Reading substitutions in an antibody Fv against a bacterial carrier domain

The target is a bacterial carrier domain-containing protein, and the sequence here may be just one domain of it. The binding site is a largely helical surface with a hydrophobic centre, bordered by loops and several acidic side chains.

Target sequence: MDEATIRKNLKRWILDHSKVAVRGDLQDDTPILEQGILSSLDIVEFVLYIESLRGEEVDTDAIEPEVFTSVETLWKGFFEPLRKSA

Starting Fv: VH: EVQLVESGGGLVQPGRSLRLSCTASGFNVEFAHVSWVRQAPGKGLEWVAEIIQDKGEVHTEYAESVKGRFTISRDDSKSIVYLQMNSLRTEDTALYYCTRLDFSFGSKGYKLNYIMDVWGKGTTVTVSS VL: DIQMTQSPSSVSASVGDRVTITCRASQSDVYLVNWYQQKPGKAPKLLIYATSRLASGVPSRFSGSGSGTDFTLTISSLQPEDFASYFCQQGRSSPYTFGGGTKVEME

In silico complex, binder last:
Amino acid sequence: MDEATIRKNLKRWILDHSKVAVRGDLQDDTPILEQGILSSLDIVEFVLYIESLRGEEVDTDAIEPEVFTSVETLWKGFFEPLRKSA
Amino acid sequence: EVQLVESGGGLVQPGRSLRLSCTASGFNVEFAHVSWVRQAPGKGLEWVAEIIQDKGEVHTEYAESVKGRFTISRDDSKSIVYLQMNSLRTEDTALYYCTRLDFSFGSKGYKLNYIMDVWGKGTTVTVSS
Amino acid sequence: DIQMTQSPSSVSASVGDRVTITCRASQSDVYLVNWYQQKPGKAPKLLIYATSRLASGVPSRFSGSGSGTDFTLTISSLQPEDFASYFCQQGRSSPYTFGGGTKVEME
Repeated sequence: MDEATIRKNLKRWILDHSKVAVRGDLQDDTPILEQGILSSLDIVEFVLYIESLRGEEVDTDAIEPEVFTSVETLWKGFFEPLRKSA
Repeated sequence: EVQLVESGGGLVQPGRSLRLSCTASGFNVEFAHVSWVRQAPGKGLEWVAEIIQDKGEVHTEYAESVKGRFTISRDDSKSIVYLQMNSLRTEDTALYYCTRLDFSFGSKGYKLNYIMDVWGKGTTVTVSS
Repeated sequence: DIQMTQSPSSVSASVGDRVTITCRASQSDVYLVNWYQQKPGKAPKLLIYATSRLASGVPSRFSGSGSGTDFTLTISSLQPEDFASYFCQQGRSSPYTFGGGTKVEME
């Protein structure tokens, strides 16, 4: 699954699980926790979804808290390391 | 730049009330996870209460020792978290810290580990006859 | 409520000493602990999170380990600025209980 598709799927999941109205399109740098789009209570379910997109388990010991800031940080933290050079 | 500043502490008699304020800057308090933690003189740390918003609903929790007497709330327009303390007892005497919680991921079972990453300097409450 | 039993309550040490502080959780489903440093007259500061991860800016002489119910904070070579109180904390669920603290004092 290519980068553009992964980023699109991440945005779709975030919007489907948000209980706050999101104005316009979700941007890759939109701060999803800071703006209340998701809360910390959504994170475990989100990681299970991310594993399904990765096709492999997440090493939860390696996750830094900042990785959940935005789609951009999610891409860099969970997907970019799996790829060969793009 | 992220900062928490507590105020409203003082000397009060047992059975009276006091309201603490925690003024937040550098982040949006509406969607933050905020707690109060207290430290009695010469003693350790005791978590007191928390407030977080999830799915448009405000969630609060309290330590058993304060449940029914303390109420945590917030005013998002002023970026303030309050701790209303009613029916105060001498054992409520402490330095009260406001904290912001963040999370890290637990290794097994996909569980969150909550951490207190920002602390204020505290405000002192003394409950004495 | 999850109790966190911390020992020792105090330790006298000299600069350069190795200091070890332990923390035991009352329940086996506490997988991770956090450690805080508190200097006299100051608020606590996050030192280690998730048992072994150093918080930003924390020197590498600090380390954490543990599994099950037993957790350890180690200072490999004590420095003058390390004389402080240290608290473990379980962050799994509220109430986020703390250990009783360990005061590290100059000998």

All the structures and outcomes described here are computed predictions, and none comes from an experiment. Numbering runs sequentially along each chain and follows no antibody scheme. Binder residues are marked VH or VL, and residues without a chain label belong to the target.

In the starting model, CDR-H3 lays VH Phe103, VH Phe105, VH Tyr110 and VH Leu112 across a patch that includes target Ile43, Val44, Val47 and Phe68. CDR-H1 sits by Gln35, CDR-H2 by Ser39 and Lys19, and VL along the stretch from Asp61 to Pro65. Each variant is built on the best design so far, called the current lead, and is compared with it.

1. How would VH Leu112Tyr change the binder's engagement with the target? Prediction: It weakens engagement greatly. In the current lead, this CDR-H3 leucine rests against target Ser40, Ile43 and Val44. With tyrosine, the Fv cannot be placed reliably, so there are no new contacts to inspect. The larger ring may simply not fit against this helix.

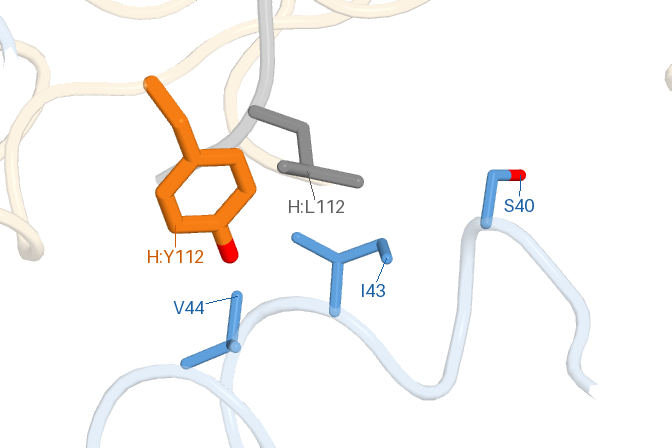
VH Leu112Tyr beside target Ser40, Ile43 and Val44, with the old side chain gray, the new one orange and target residues blue. Dashes in these pictures mark polar contacts in a single prediction; the discussion ignores those that don't recur across predictions.

2. Does VH Tyr110Asn do anything to binding at all? Prediction: Yes, it weakens it sharply. The CDR-H3 tyrosine lies against target Val47, Leu48, Glu51 and Thr60 and hydrogen-bonds to Glu51. The variant has no dependable bound arrangement. Asparagine can form hydrogen bonds too, but is probably too short and polar to cover the same surface.

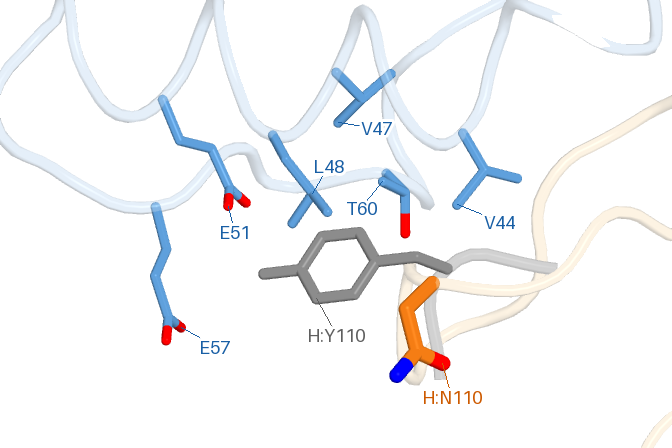
VH Tyr110Asn with target Val47, Leu48, Glu51 and Thr60.

3. Does VH Phe31Leu weaken or strengthen binding to the target? Prediction: It weakens it, by a wide margin. This CDR-H1 ring leans on target Gln35 and Gly36, and with leucine the binder's position becomes uncertain. Glycine leaves the backbone exposed, which may suit a flat ring better than a branched side chain.

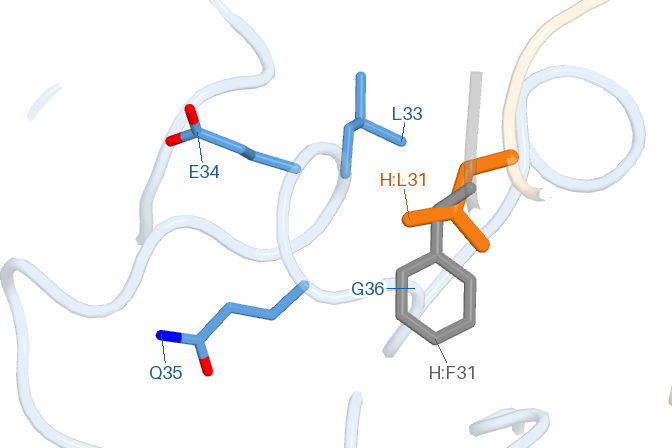
VH Phe31Leu next to target Leu33, Glu34, Gln35 and Gly36.

4. How would VH Asp54His together with VH Lys55Arg change engagement? Prediction: The pair strengthens it. In CDR-H2, histidine keeps the aspartate's hydrogen bond to target Ser39 and its contact with Leu41, while removing a negative charge close to Asp42. Arginine still touches Lys19 and adds salt bridges to Asp42 and Glu45. Better charge matching is a likely reason, though neither substitution can be credited alone. Both pass into the current lead.

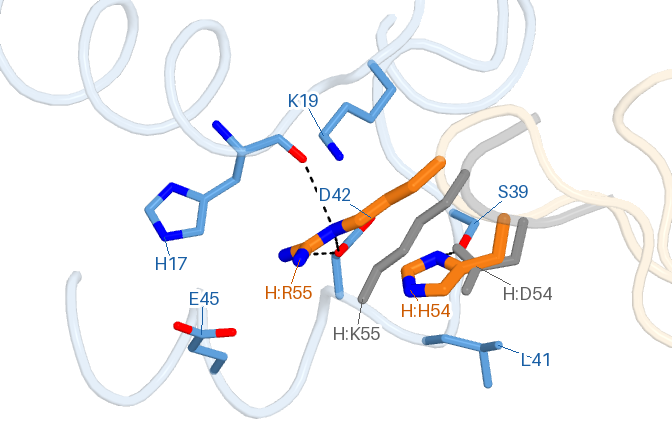
VH Asp54His and VH Lys55Arg with target Lys19, Ser39, Leu41, Asp42 and Glu45.

5. Does VL Arg53Asn have any effect on binding? Prediction: Yes, it weakens it. The CDR-L2 arginine hydrogen-bonds to the backbone of target Asp61 and Ile63, whereas asparagine makes no lasting contact. The shorter side chain apparently cannot reach this loop.

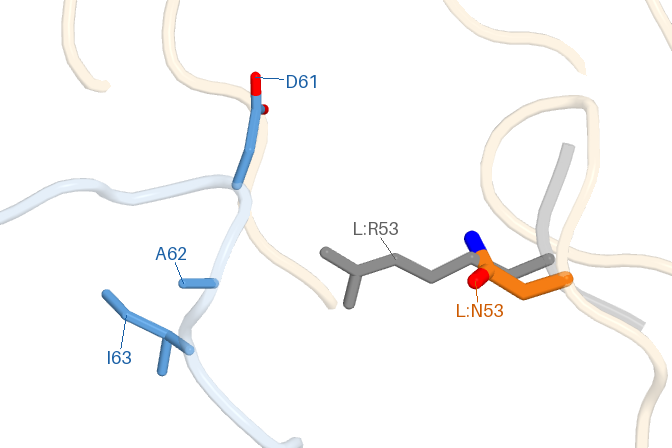
VL Arg53Asn near target Asp61, Ala62 and Ile63.

6. Do VH Phe31Ile and VH Tyr110His together weaken or strengthen binding? Prediction: They weaken it. Isoleucine still meets target Gln35 and Gly36. Histidine keeps the contacts with Val47, Leu48 and Glu51, including the hydrogen bond, but loses Thr60, while VH Phe103 picks up Pro65. Smaller side chains may cover much the same partners less fully, although the cost cannot be assigned to either substitution.

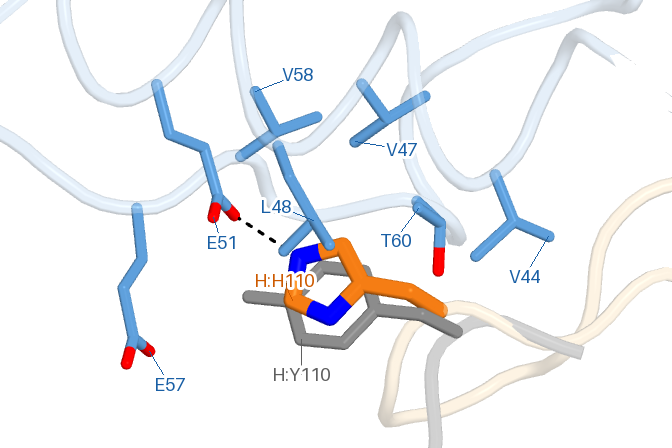
VH Tyr110His with target Val47, Leu48, Glu51 and Thr60.

7. How would VH Tyr110Gly change the binder's hold on the target? Prediction: It weakens it. Glycine only grazes target Val44 and Thr60, giving up the ring's packing and the hydrogen bond to Glu51. A new contact between VH Phe103 and Pro65 does not appear to compensate. The contacts do not explain why glycine costs less than asparagine does in the earlier lead.

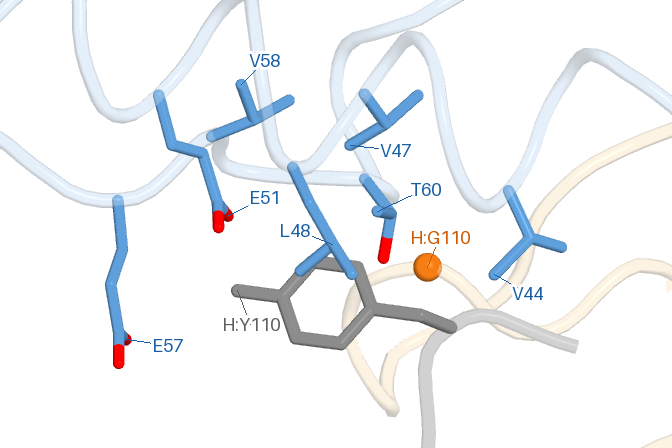
VH Tyr110Gly among target Val44, Val47, Leu48, Glu51 and Thr60.

8. Does VH Phe103Leu do anything to binding? Prediction: Yes, it weakens it severely. This CDR-H3 phenylalanine nestles among target Leu33, Ser40, Ile43 and Phe68, and the leucine variant yields no trustworthy complex. Hydrophobic character alone seems insufficient here, and the size and shape of the ring probably matter.

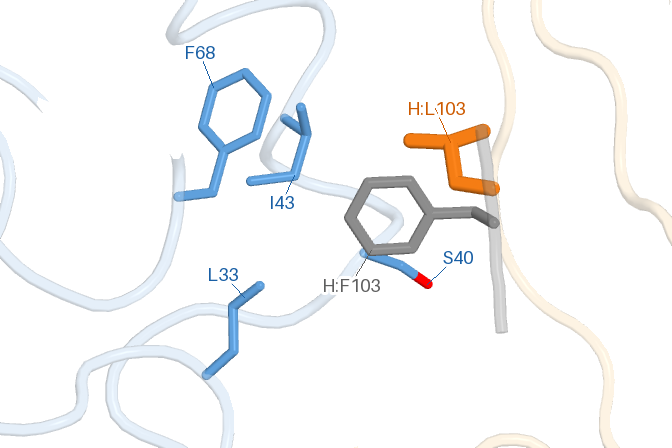
VH Phe103Leu with target Leu33, Ser40, Ile43 and Phe68.

9. Does VH Ser104Asp combined with VH Tyr110Phe weaken or strengthen binding? Prediction: It weakens it greatly. In the current lead, the serine just brushes target Pro65 and the tyrosine hydrogen-bonds to Glu51. The variant's placement is unresolved. Losing the tyrosine hydroxyl could hurt, as could bringing a negative charge toward an acidic target, and this pairing cannot separate the two.

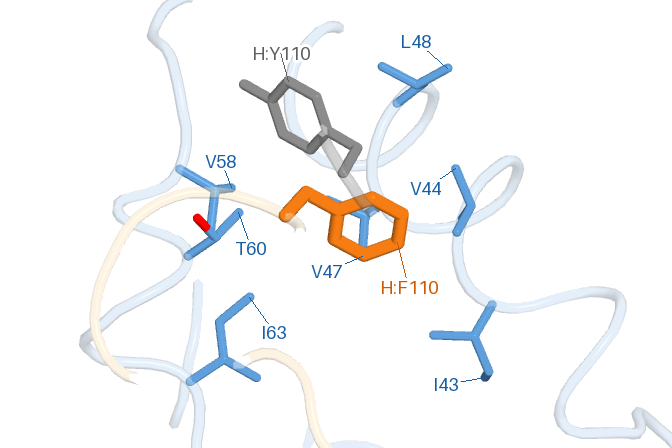
VH Tyr110Phe, with the variant laid onto the earlier design's pose, near target Val44, Val47, Leu48 and Thr60.

10. How would VH Asp102Thr change engagement with the target? Prediction: It strengthens engagement. The CDR-H3 aspartate has no stable target contact, and threonine only skims Pro65. Elsewhere, VH Phe105 gains a backbone-to-backbone hydrogen bond with Ile63, VL Tyr49 meets Glu64, and VL Arg53 bonds to the backbone of Ala62. In exchange, VH Phe105 leaves Ile43 and Thr60, and VH Tyr110 also leaves Thr60. Removing the charge may let the Fv settle closer to this acidic loop. This variant becomes the current lead.

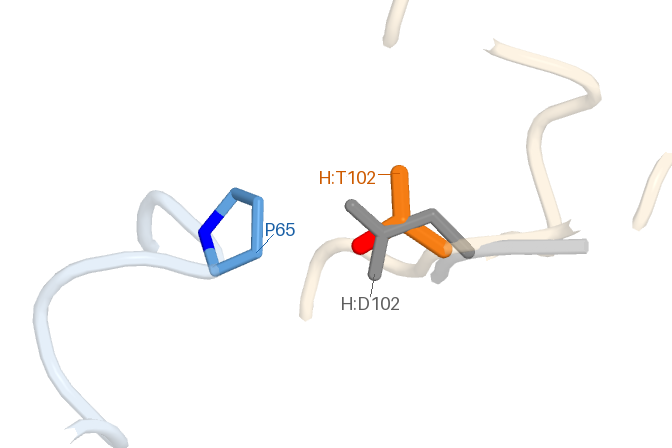
VH Asp102Thr beside target Pro65.

11. Does VH Phe31Leu affect binding in this newer lead? Prediction: Yes, it weakens it. This time the complex can be modelled, and leucine keeps target Gln35 but loses Gly36, consistent with a ring covering that spot better. The contacts just gained with Ala62, Ile63 and Glu64 disappear, while VH Phe105 returns to Ile43 and Thr60 and VH Ile52 meets Leu41.

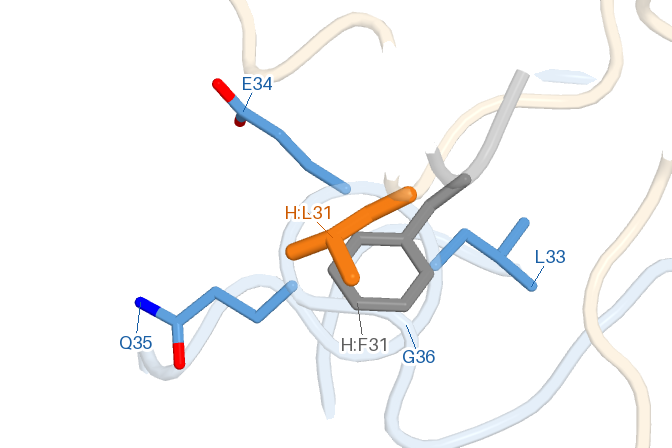
VH Phe31Leu alongside target Leu33, Glu34, Gln35 and Gly36.

12. Does VH Ile52Asp weaken or strengthen binding? Prediction: It weakens it. The CDR-H2 isoleucine lightly touches target Ser40 and Leu41, and aspartate brushes only Ser40. Despite some new packing elsewhere, VH Arg55 loses its salt bridge to Glu45, VH Phe105 its backbone bond with Ile63, and VH Leu112 its contact with Ile43. A carboxylate is plausibly a poor neighbour for a helix that is both hydrophobic and acidic.

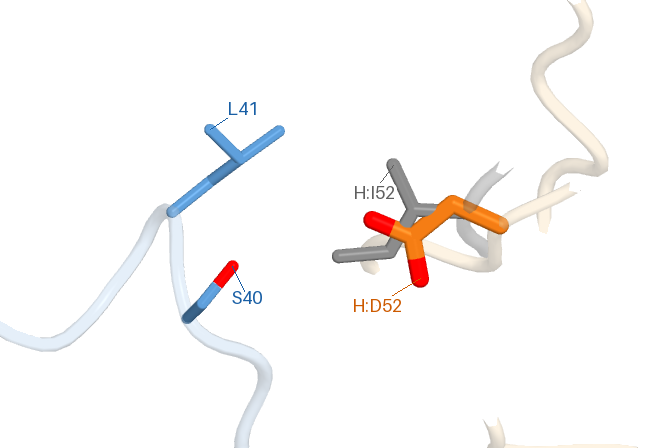
VH Ile52Asp near target Ser40 and Leu41.

13. How would VH His54Asp plus VH Phe103Ile change engagement? Prediction: They weaken it greatly. The current lead's histidine engages target Ser39 and Leu41, and its phenylalanine sits among Leu33, Ser40, Ile43 and Phe68. No reliable complex emerges for the variant. Renewed repulsion from Asp42 and the missing aromatic ring are both possible causes.

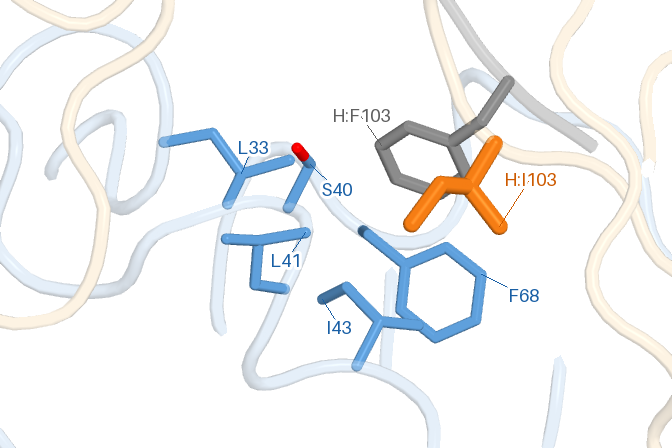
VH Phe103Ile with target Leu33, Ser40, Ile43 and Phe68.

14. Does VH His54Lys do anything to binding at all? Prediction: Yes, it weakens it sharply. Lysine still lies against target Leu41 but lacks the hydrogen bond to Ser39. Among other shifts, VH Arg55 loses a bond to the backbone of His17 and VH Phe105 its bond with Ile63, while CDR-H3 regains contacts with Thr60. Histidine and aspartate can both bond to Ser39, which suggests that a well-placed polar group matters more here than a positive charge.

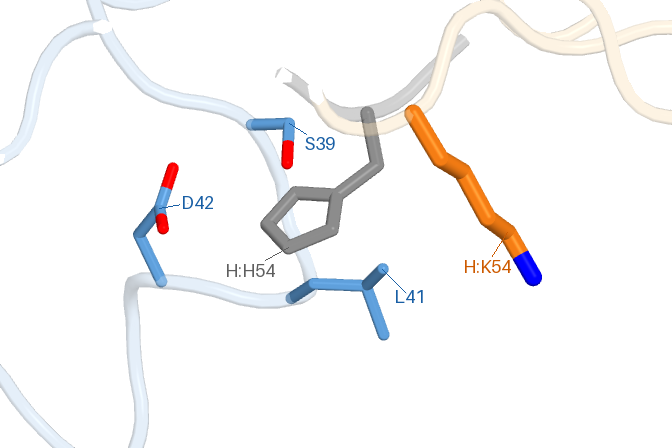
VH His54Lys beside target Ser39, Leu41 and Asp42.

15. Does VH Tyr114Gln weaken or strengthen binding to the target? Prediction: It weakens it, and by a lot. This CDR-H3 tyrosine hydrogen-bonds to target Ser40, while glutamine finds no steady partner on the target. Contacts elsewhere shift from Ala62, Ile63 and Glu64 toward Thr60 and Leu41. The rigid ring probably holds its hydroxyl at a spot that flexible, shorter glutamine cannot reach.

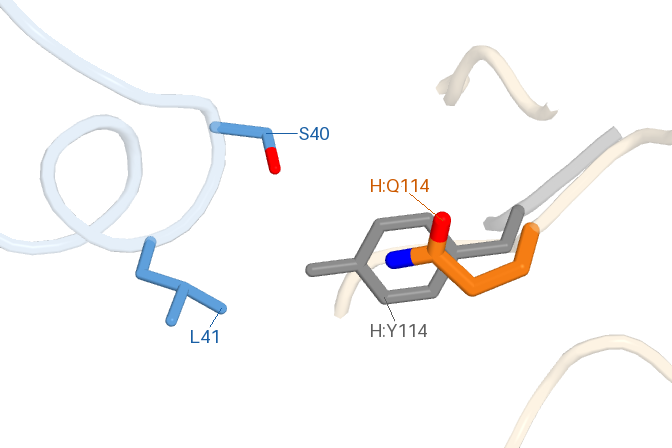
VH Tyr114Gln with target Ser40 and Leu41.

16. How would VH Gln53Lys change the binder's engagement? Prediction: It weakens engagement. Both side chains at this CDR-H2 position make only glancing contact with target Ser39, so the local contacts do not explain the result. Farther away, the Fv again trades contacts with Ala62, Ile63 and Glu64 for others, here with Ile43 and Thr60. An acidic target does not necessarily reward an added positive charge.

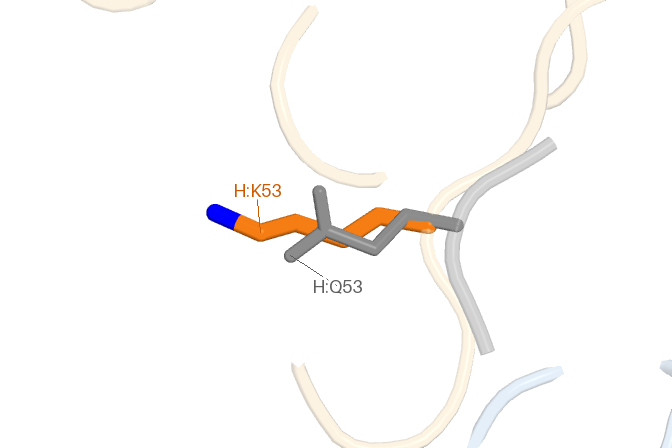
VH Gln53Lys, with no target residue close enough to be drawn.

17. Does VH Lys111His make any difference to binding? Prediction: Yes, it strengthens it. Either residue merely grazes target Val44 from CDR-H3. However, VH Ser107 now rests against Asp61 and forms a backbone-to-backbone hydrogen bond with it, and VH Tyr114 packs against Ser40. The salt bridge from VH Arg55 to Glu45 and a hydrogen bond from VL Tyr49 to Glu64 are lost. The benefit looks indirect, perhaps arising from the shape of the loop. The substitution joins the current lead.

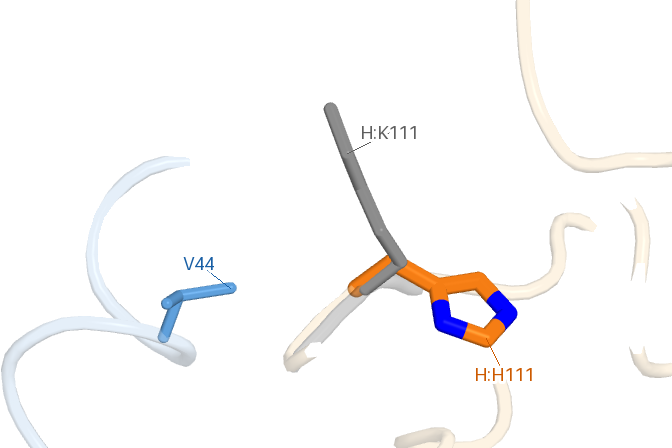
VH Lys111His near target Val44.

18. Does VL Leu32Gly weaken or strengthen binding? Prediction: It weakens it. The CDR-L1 leucine sits against target Ala62, and glycine keeps no regular contact. CDR-H3 also shifts: VH Phe105 exchanges Val44 and its Ile63 backbone bond for Ile43 and Thr60, and VH Ser107 loses its bond to Thr60 as VH Lys108 gains one to Asp61. The leucine may help hold this target loop in register.

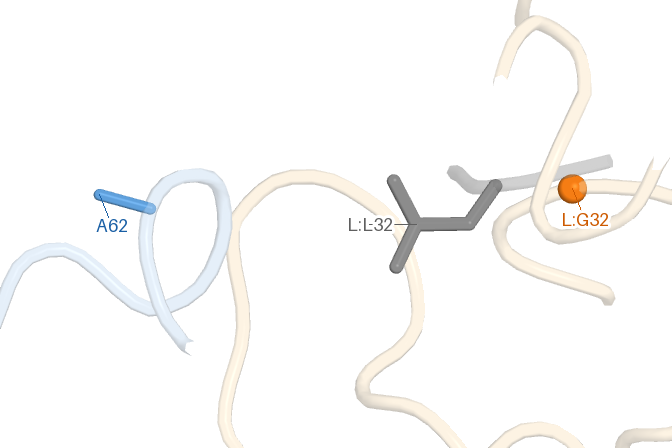
VL Leu32Gly beside target Ala62.

The best design overall is variant 17, which carries VH Asp54His, VH Lys55Arg, VH Asp102Thr and VH Lys111His. It ranks far above the starting Fv in predicted binding, and its interface is modelled with confidence.

Final Fv: VH: EVQLVESGGGLVQPGRSLRLSCTASGFNVEFAHVSWVRQAPGKGLEWVAEIIQHRGEVHTEYAESVKGRFTISRDDSKSIVYLQMNSLRTEDTALYYCTRLTFSFGSKGYHLNYIMDVWGKGTTVTVSS VL: DIQMTQSPSSVSASVGDRVTITCRASQSDVYLVNWYQQKPGKAPKLLIYATSRLASGVPSRFSGSGSGTDFTLTISSLQPEDFASYFCQQGRSSPYTFGGGTKVEME

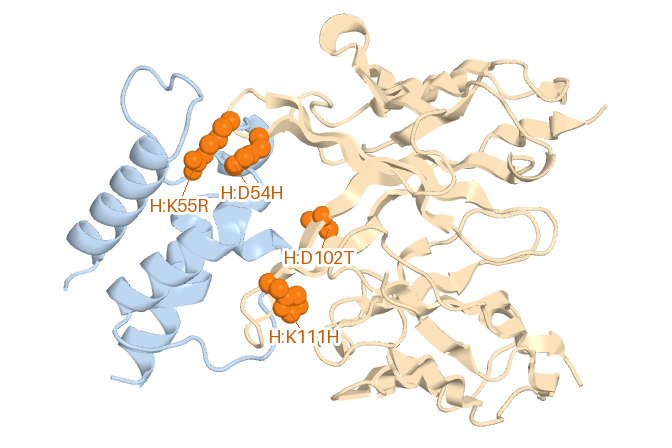
The whole final complex, with the target pale blue, the binder pale orange and the side chains that differ from the start as orange spheres.

What does this target want from a binder? At the centre, the predictions favor a CDR-H3 with well-fitted hydrophobic side chains: an aromatic ring at VH 103 against Leu33, Ile43 and Phe68, and leucine at VH 112 against Ile43 and Val44. Tyrosines at VH 110 and VH 114 combine packing with hydrogen bonds to Glu51 and Ser40, respectively. VH Phe105 adds hydrophobic contact, and it and VH Ser107 bond to the target backbone between Thr60 and Ile63, though neither position is varied here.

Around that centre, the predictions favor phenylalanine at VH 31 over Gln35 and Gly36, and VH His54 paired with VH Arg55 to meet Ser39 and Asp42. VL Leu32 and VL Arg53 supply the reach to engage the loop around Ala62. Threonine at VH 102 and histidine at VH 111 appear to help mainly through neighbouring contacts.

The predictions argue against shrinking the aromatic residues tested, putting tyrosine at VH 112, or shortening the VL side chains that reach the target. They also disfavor aspartate at VH 52 or VH 102 and lysine at VH 53 or VH 54. Charge matching seems to help on this acidic surface only when packing and hydrogen-bond geometry are preserved.